Minibinder designs against a bacterial nuclear transport factor 2 family protein

Target sequence: MTRAEQVGLAWEKAYMRGDYSSIEELLHPDYICFDHRMGMEVDFEAEKSLVKTVSQFLTLSTLKILYENDDVMVGLVFSKYKEVPPRFMASMITGHFKDGKLFRNEIVREVLDYDPAETRDWNWEDYE

Starting binder: SVEELEESFEEAVEEMADNFKEIEEVSSSPDPSDPEELRELSDRLFDLLIKAHYKYAILAKELKKNPGNKDKLPKAKKEFKFMLALYKAKLKN

All structures and statements about binding here come from computation, not experiment.

Mutant 1. With L84→F in binder helix 3, predicted affinity was about the same. Leucine had only grazed target T53, and the larger ring packed against it, but the closer contact brought no evident benefit. The starting design remained the baseline.

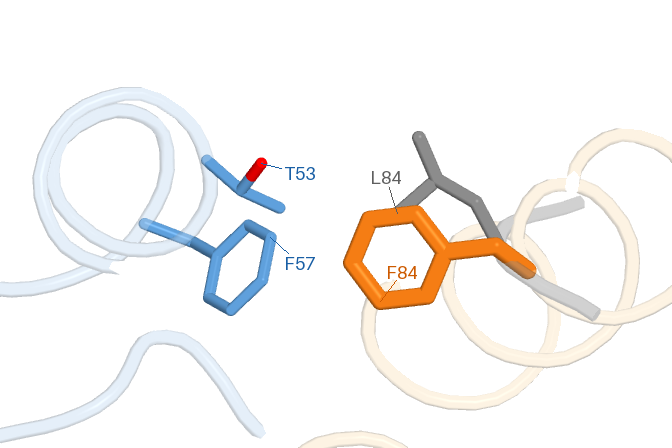
L84→F beside target T53 and F57, with the old side chain gray, the new one orange and target residues blue. Dashes in these pictures mark polar contacts in a single prediction; the text counts only contacts that most of the models share.

Mutant 2. Y54→E, in helix 2, was predicted to weaken binding and was dropped. The tyrosine had hydrogen-bonded to target D35 and packed against D35, M38, M40, V42 and L50. The mutant could not be placed reliably on the target. A carboxylate probably suits neither these mostly nonpolar neighbors nor the acidic D35.

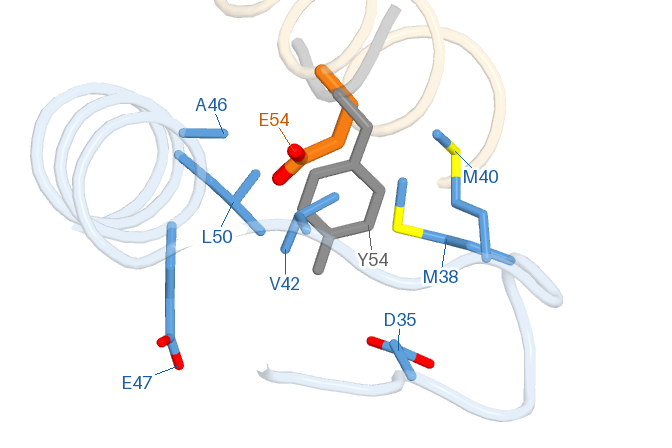
Y54→E with target D35, M38, M40, V42, A46, E47 and L50.

Mutant 3. Together, F46→Y in helix 2 and L84→K left predicted affinity essentially unchanged. The tyrosine retained phenylalanine's packing on target Y81, R87 and M89, reached V54 and hydrogen-bonded to Y81. The lysine, like leucine, only brushed target T53. Binder D47 also gained a salt bridge to target R109, and binder Y87 a hydrogen bond to target R87. These additions yielded no net gain, and the baseline stood.

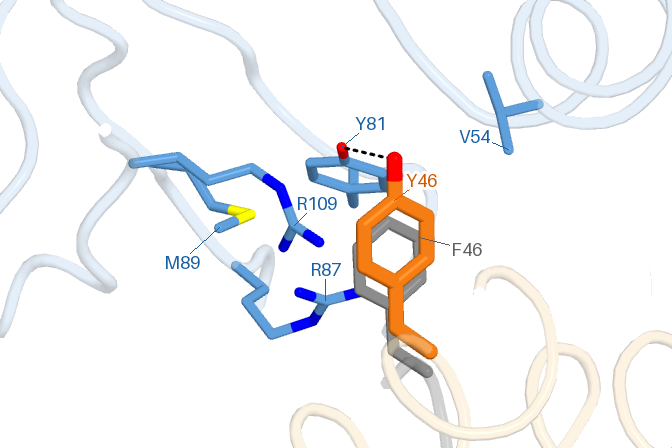
F46→Y with target V54, Y81, R87, M89 and R109.

Mutant 4. The pair D43→N in helix 2 and Y87→F in helix 3 was predicted to boost binding. Asparagine replaced a salt bridge to target R87 with a hydrogen bond and packing, and stayed against V111. Phenylalanine packed on target F57 as tyrosine had, while binder S42 lost a hydrogen bond to target R87. Less polar side chains may be easier to bury here, though neither swap can be credited alone. This became the baseline.

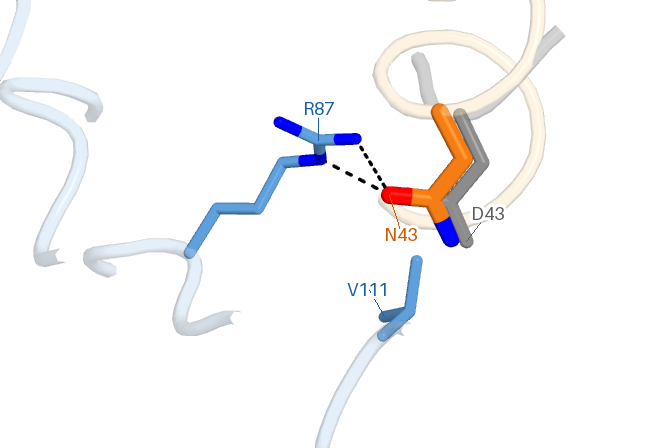
D43→N with target R87 and V111.

Mutant 5. Predicted affinity was lower with Y54→H, which was not kept. No dependable binding arrangement emerged. Histidine is aromatic, but it is smaller and more polar than tyrosine, and probably could not both fill the nonpolar site and reach target D35.

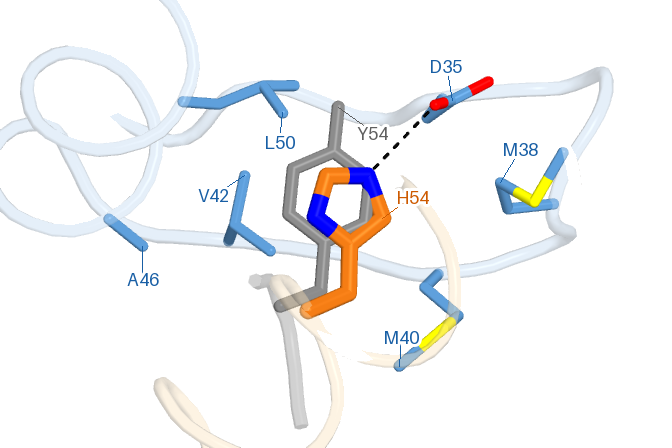
Y54→H with target D35, M38, M40, V42, A46 and L50.

Mutant 6. Y54→R was expected to be a much weaker binder, and the baseline stayed. Its placement on the target was uncertain. Arginine could in principle pair with target D35, but a flexible, charged chain is likely a poor substitute for a ring among methionine, valine and leucine side chains.

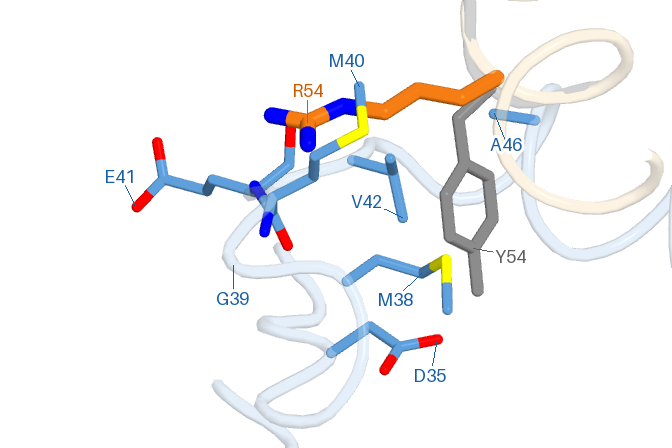
Y54→R laid onto the earlier design's pose, with target D35, M38, G39, M40, E41, V42 and A46.

Mutant 7. Y54→E, now on the baseline carrying N43 and F87, was predicted to diminish binding sharply and was discarded. Again the complex could not be modelled with confidence, so those two swaps did not make up for losing the tyrosine's packing and hydrogen bond.

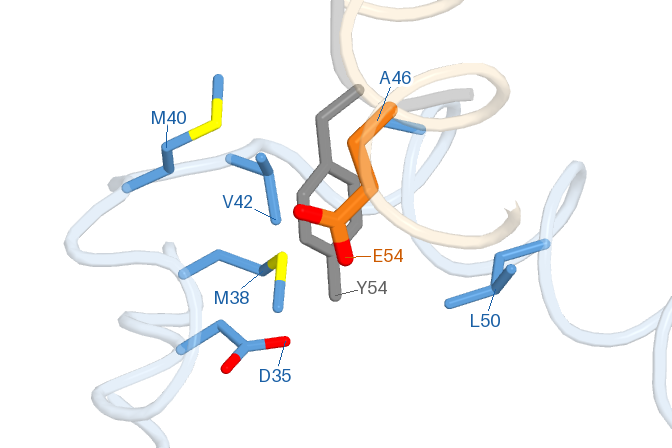
Y54→E laid onto the earlier design's pose, with target D35, M38, M40, V42, A46 and L50.

Mutant 8. With D47→N and Y54→V, both in helix 2, predicted affinity was far lower. The mutant had no reliable placement and was dropped. Binder D47 had formed a salt bridge with target R37 and packed on R37 and M38; asparagine lacks the charge for that bridge. Valine is nonpolar but short, with no hydroxyl for target D35. Given the earlier swaps at 54, losing tyrosine may be explanation enough.

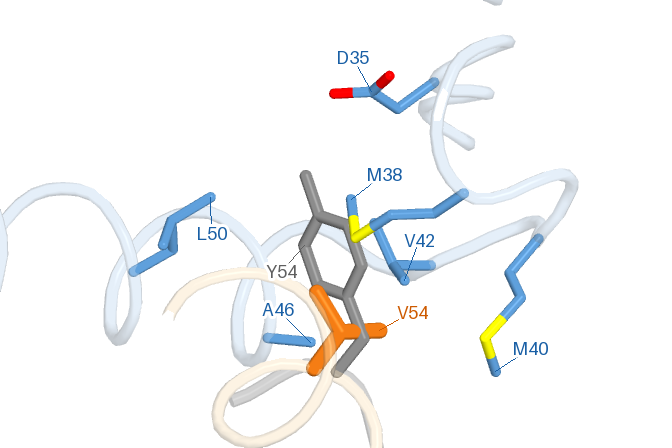
Y54→V with target D35, M38, M40, V42, A46 and L50.

Mutant 9. A57→S, in helix 2, was predicted to strengthen binding and joined the baseline. Serine sat against target A46 just as alanine had, and a salt bridge appeared elsewhere, between binder K90 and target E83. A subtle shift of the binder may have helped, but the local contact does not explain the gain.

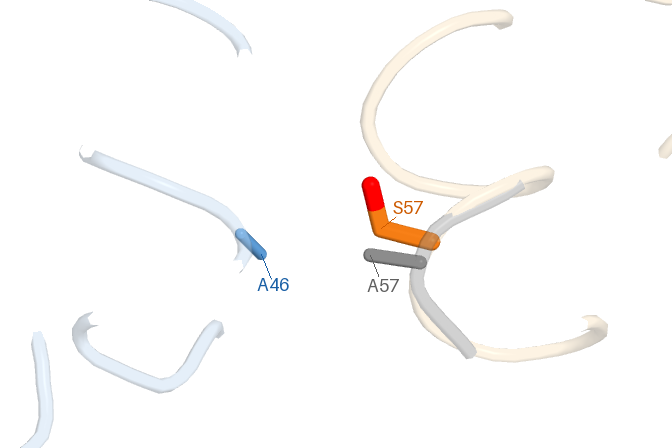
A57→S beside target A46.

Mutant 10. S42→R, in helix 2, was expected to be a much stronger binder and became the baseline. In the preceding model, serine had hydrogen-bonded to target E83 and, once more, R87. Arginine made only marginal contact with E83. Longer-range attraction to that acidic residue is plausible, but the contacts do not account for so large an improvement.

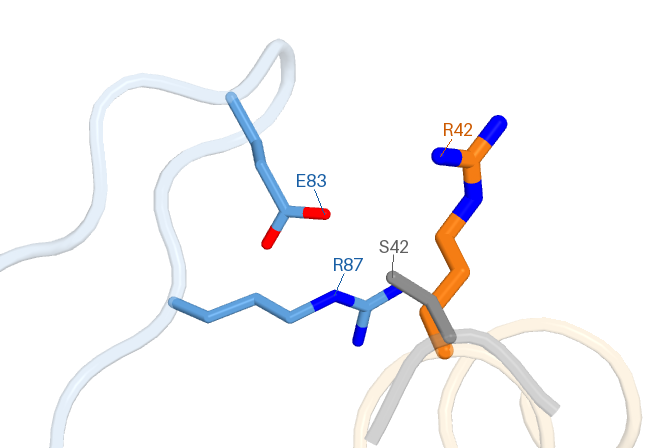
S42→R with target E83 and R87.

Mutant 11. H53→A, in helix 2, made little difference to predicted affinity and was not adopted. Histidine had packed on target S49, L50 and T53 and hydrogen-bonded to T53. Alanine still touched T53 and made a backbone hydrogen bond to S49. Binder L49 now packed on target T53, binder Y54 reached target A46, and binder S57 hydrogen-bonded to the backbone of target E45. Closer approach by these neighbors may have offset the missing ring.

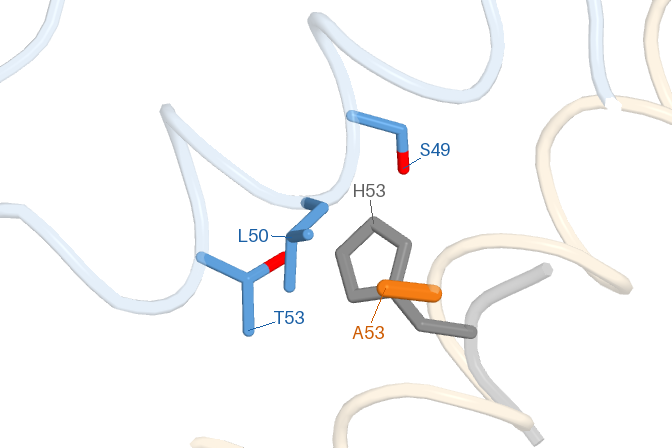
H53→A with target S49, L50 and T53.

Mutant 12. Combining F46→M and K55→Q in helix 2 was predicted to diminish binding, so neither was kept. In this baseline, binder F46 packed on target V54 and Y81, whereas methionine retained only Y81. Glutamine lay against target M40 as lysine had. Reduced packing at 46 is a likely cause, although the lost charge at 55 could also matter.

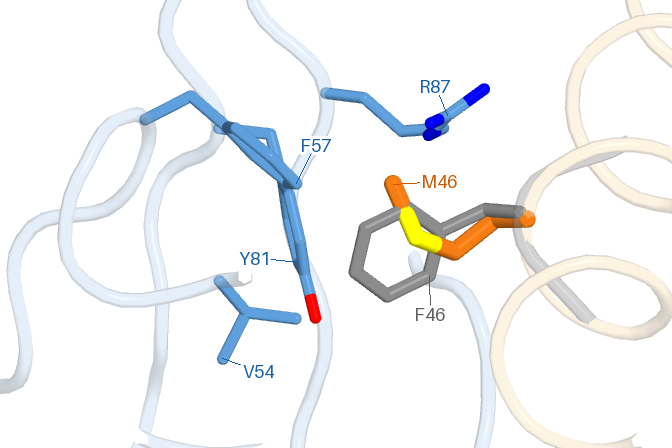
F46→M with target V54, F57, Y81 and R87.

Mutant 13. H53→A with K78→A, in helix 3, left predicted affinity about level, and the baseline held. Neither lysine nor alanine at 78 made lasting contact with the target. The contacts around 53 rearranged as in mutant 11, suggesting that the second swap was neutral.

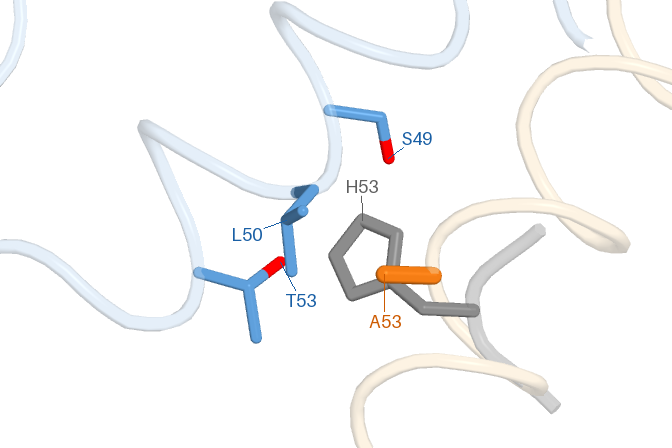
H53→A with target S49, L50 and T53.

Mutant 14. Predicted affinity was lower for F46→S with L84→T, and the pair was set aside. Serine gained a hydrogen bond to target R87 but gave up the packing on V54 and Y81. Threonine, like leucine, scarcely reached target T53. As in mutant 12, losing the ring at 46 was the likelier cause, though it was not tested alone.

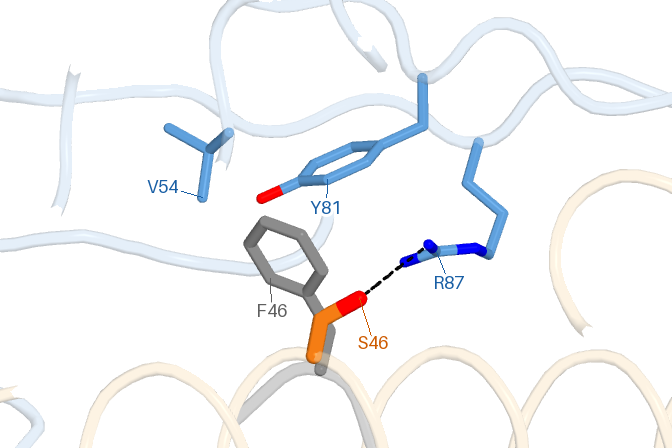
F46→S with target V54, Y81 and R87.

Mutant 15. H53→L was predicted to weaken binding and was not carried forward. Leucine kept the packing on target S49, L50 and T53 but lost the hydrogen bond to T53. New contacts from binder L84 to target T53 and binder K88 to target Q56 did not compensate. Alanine had lost the same bond without penalty, so perhaps leucine's branched bulk prevented the adjustment that alanine allowed.

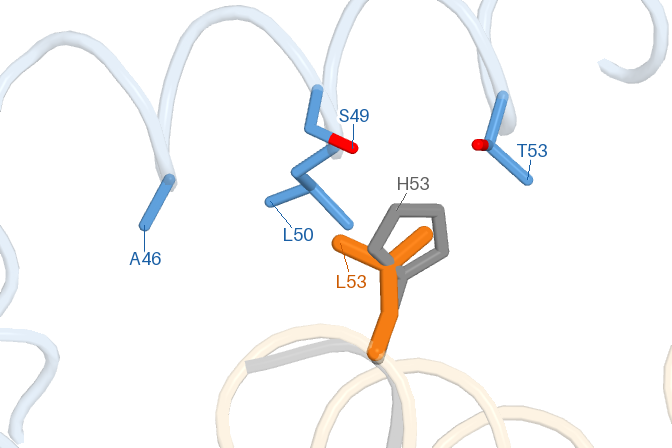
H53→L with target A46, S49, L50 and T53.

Mutant 16. For L91→M, in helix 3, predicted affinity hardly moved, and leucine stayed. Both residues packed on target F57 and E83, which suggests that either sizeable nonpolar chain can cover this patch.

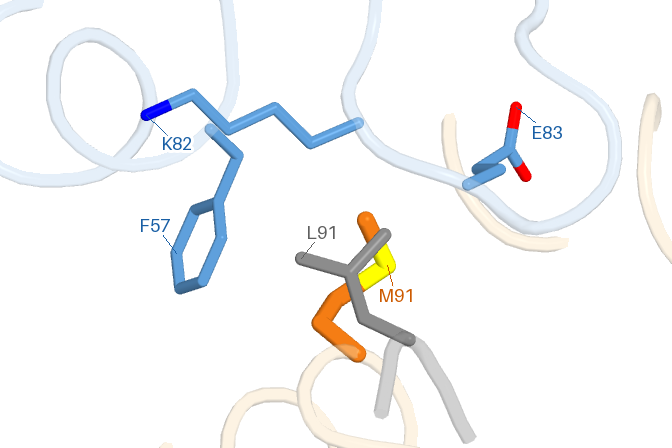
L91→M with target F57, K82 and E83.

Mutant 17. The double swap F80→L and L91→A, in helix 3, was expected to be a weaker binder and was dropped. Alanine lost the packing on target F57 and only skimmed K82 and E83. Binder L84 and K88 gained the same contacts as in mutant 15. Neither residue at 80 consistently touched the target, so the shorter chain at 91 is the more direct explanation, though an effect of 80 on the binder's fold remains possible.

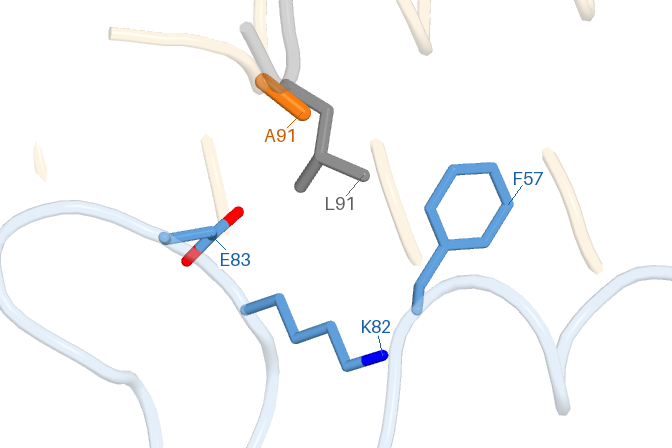
L91→A with target F57, K82 and E83.

Mutant 18. K61→I, in helix 2, was predicted to diminish binding, leaving the baseline in place. Lysine had formed a salt bridge with target D43, while isoleucine made only faint contact with D43 and E45. Binder L84 gained packing on target T53, but this apparently could not replace a positive charge beside two acidic residues.

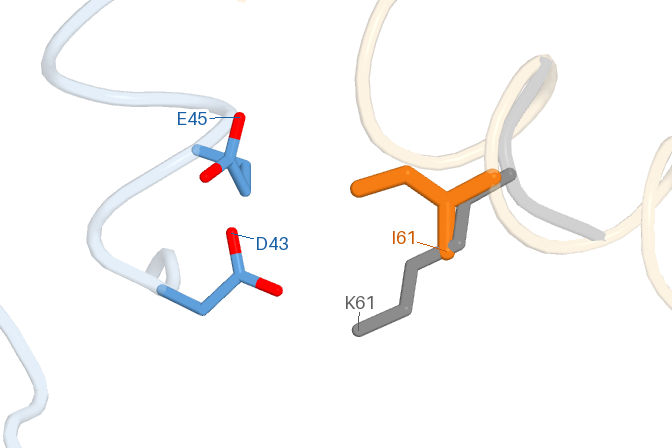
K61→I with target D43 and E45.

The best design was mutant 10, which carried S42→R, D43→N, A57→S and Y87→F. Its interface was modelled with confidence, and its predicted affinity was far higher than that of the starting design.

Final binder: SVEELEESFEEAVEEMADNFKEIEEVSSSPDPSDPEELRELRNRLFDLLIKAHYKYSILAKELKKNPGNKDKLPKAKKEFKFMLALFKAKLKN

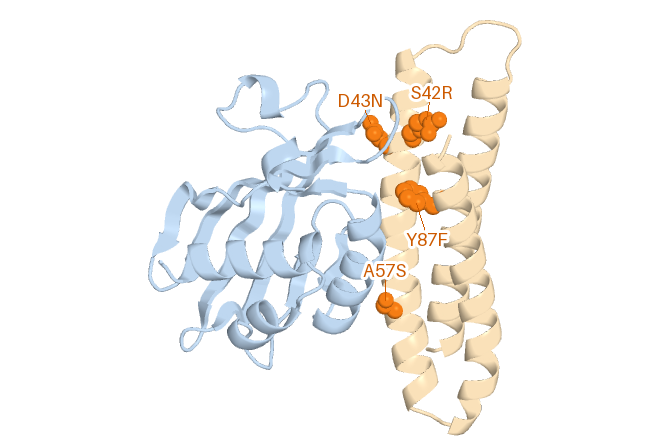
The final complex, with the target pale blue, the binder pale orange and side chains that differ from the start as orange spheres.

The predictions favor, above all, tyrosine at binder position 54, with its ring among target M38, M40, V42 and L50 and its hydroxyl at D35. They also favor a positive charge at 61 facing target D43. Less directly, from paired swaps, they support an aromatic ring at 46 against target V54 and Y81, and a sizeable nonpolar chain at 91 against target F57. Arginine at 42, serine at 57 and the N43/F87 pair are worth retaining, although the reasons for their predicted gains are uncertain. Position 53 accepts histidine or alanine, and 84 appears tolerant.

The final model also relied on contacts that were never tested singly: salt bridges from binder R39 and D47 to target D113 and R37, respectively, and packing of binder I50 and K51 on target M38 and binder K88 on target F57. The predictions argue against charged or smaller residues at 54, leucine at 53 and isoleucine at 61, and probably against removing the ring at 46 or shortening 91. Extra contacts alone were not a dependable sign of higher predicted affinity.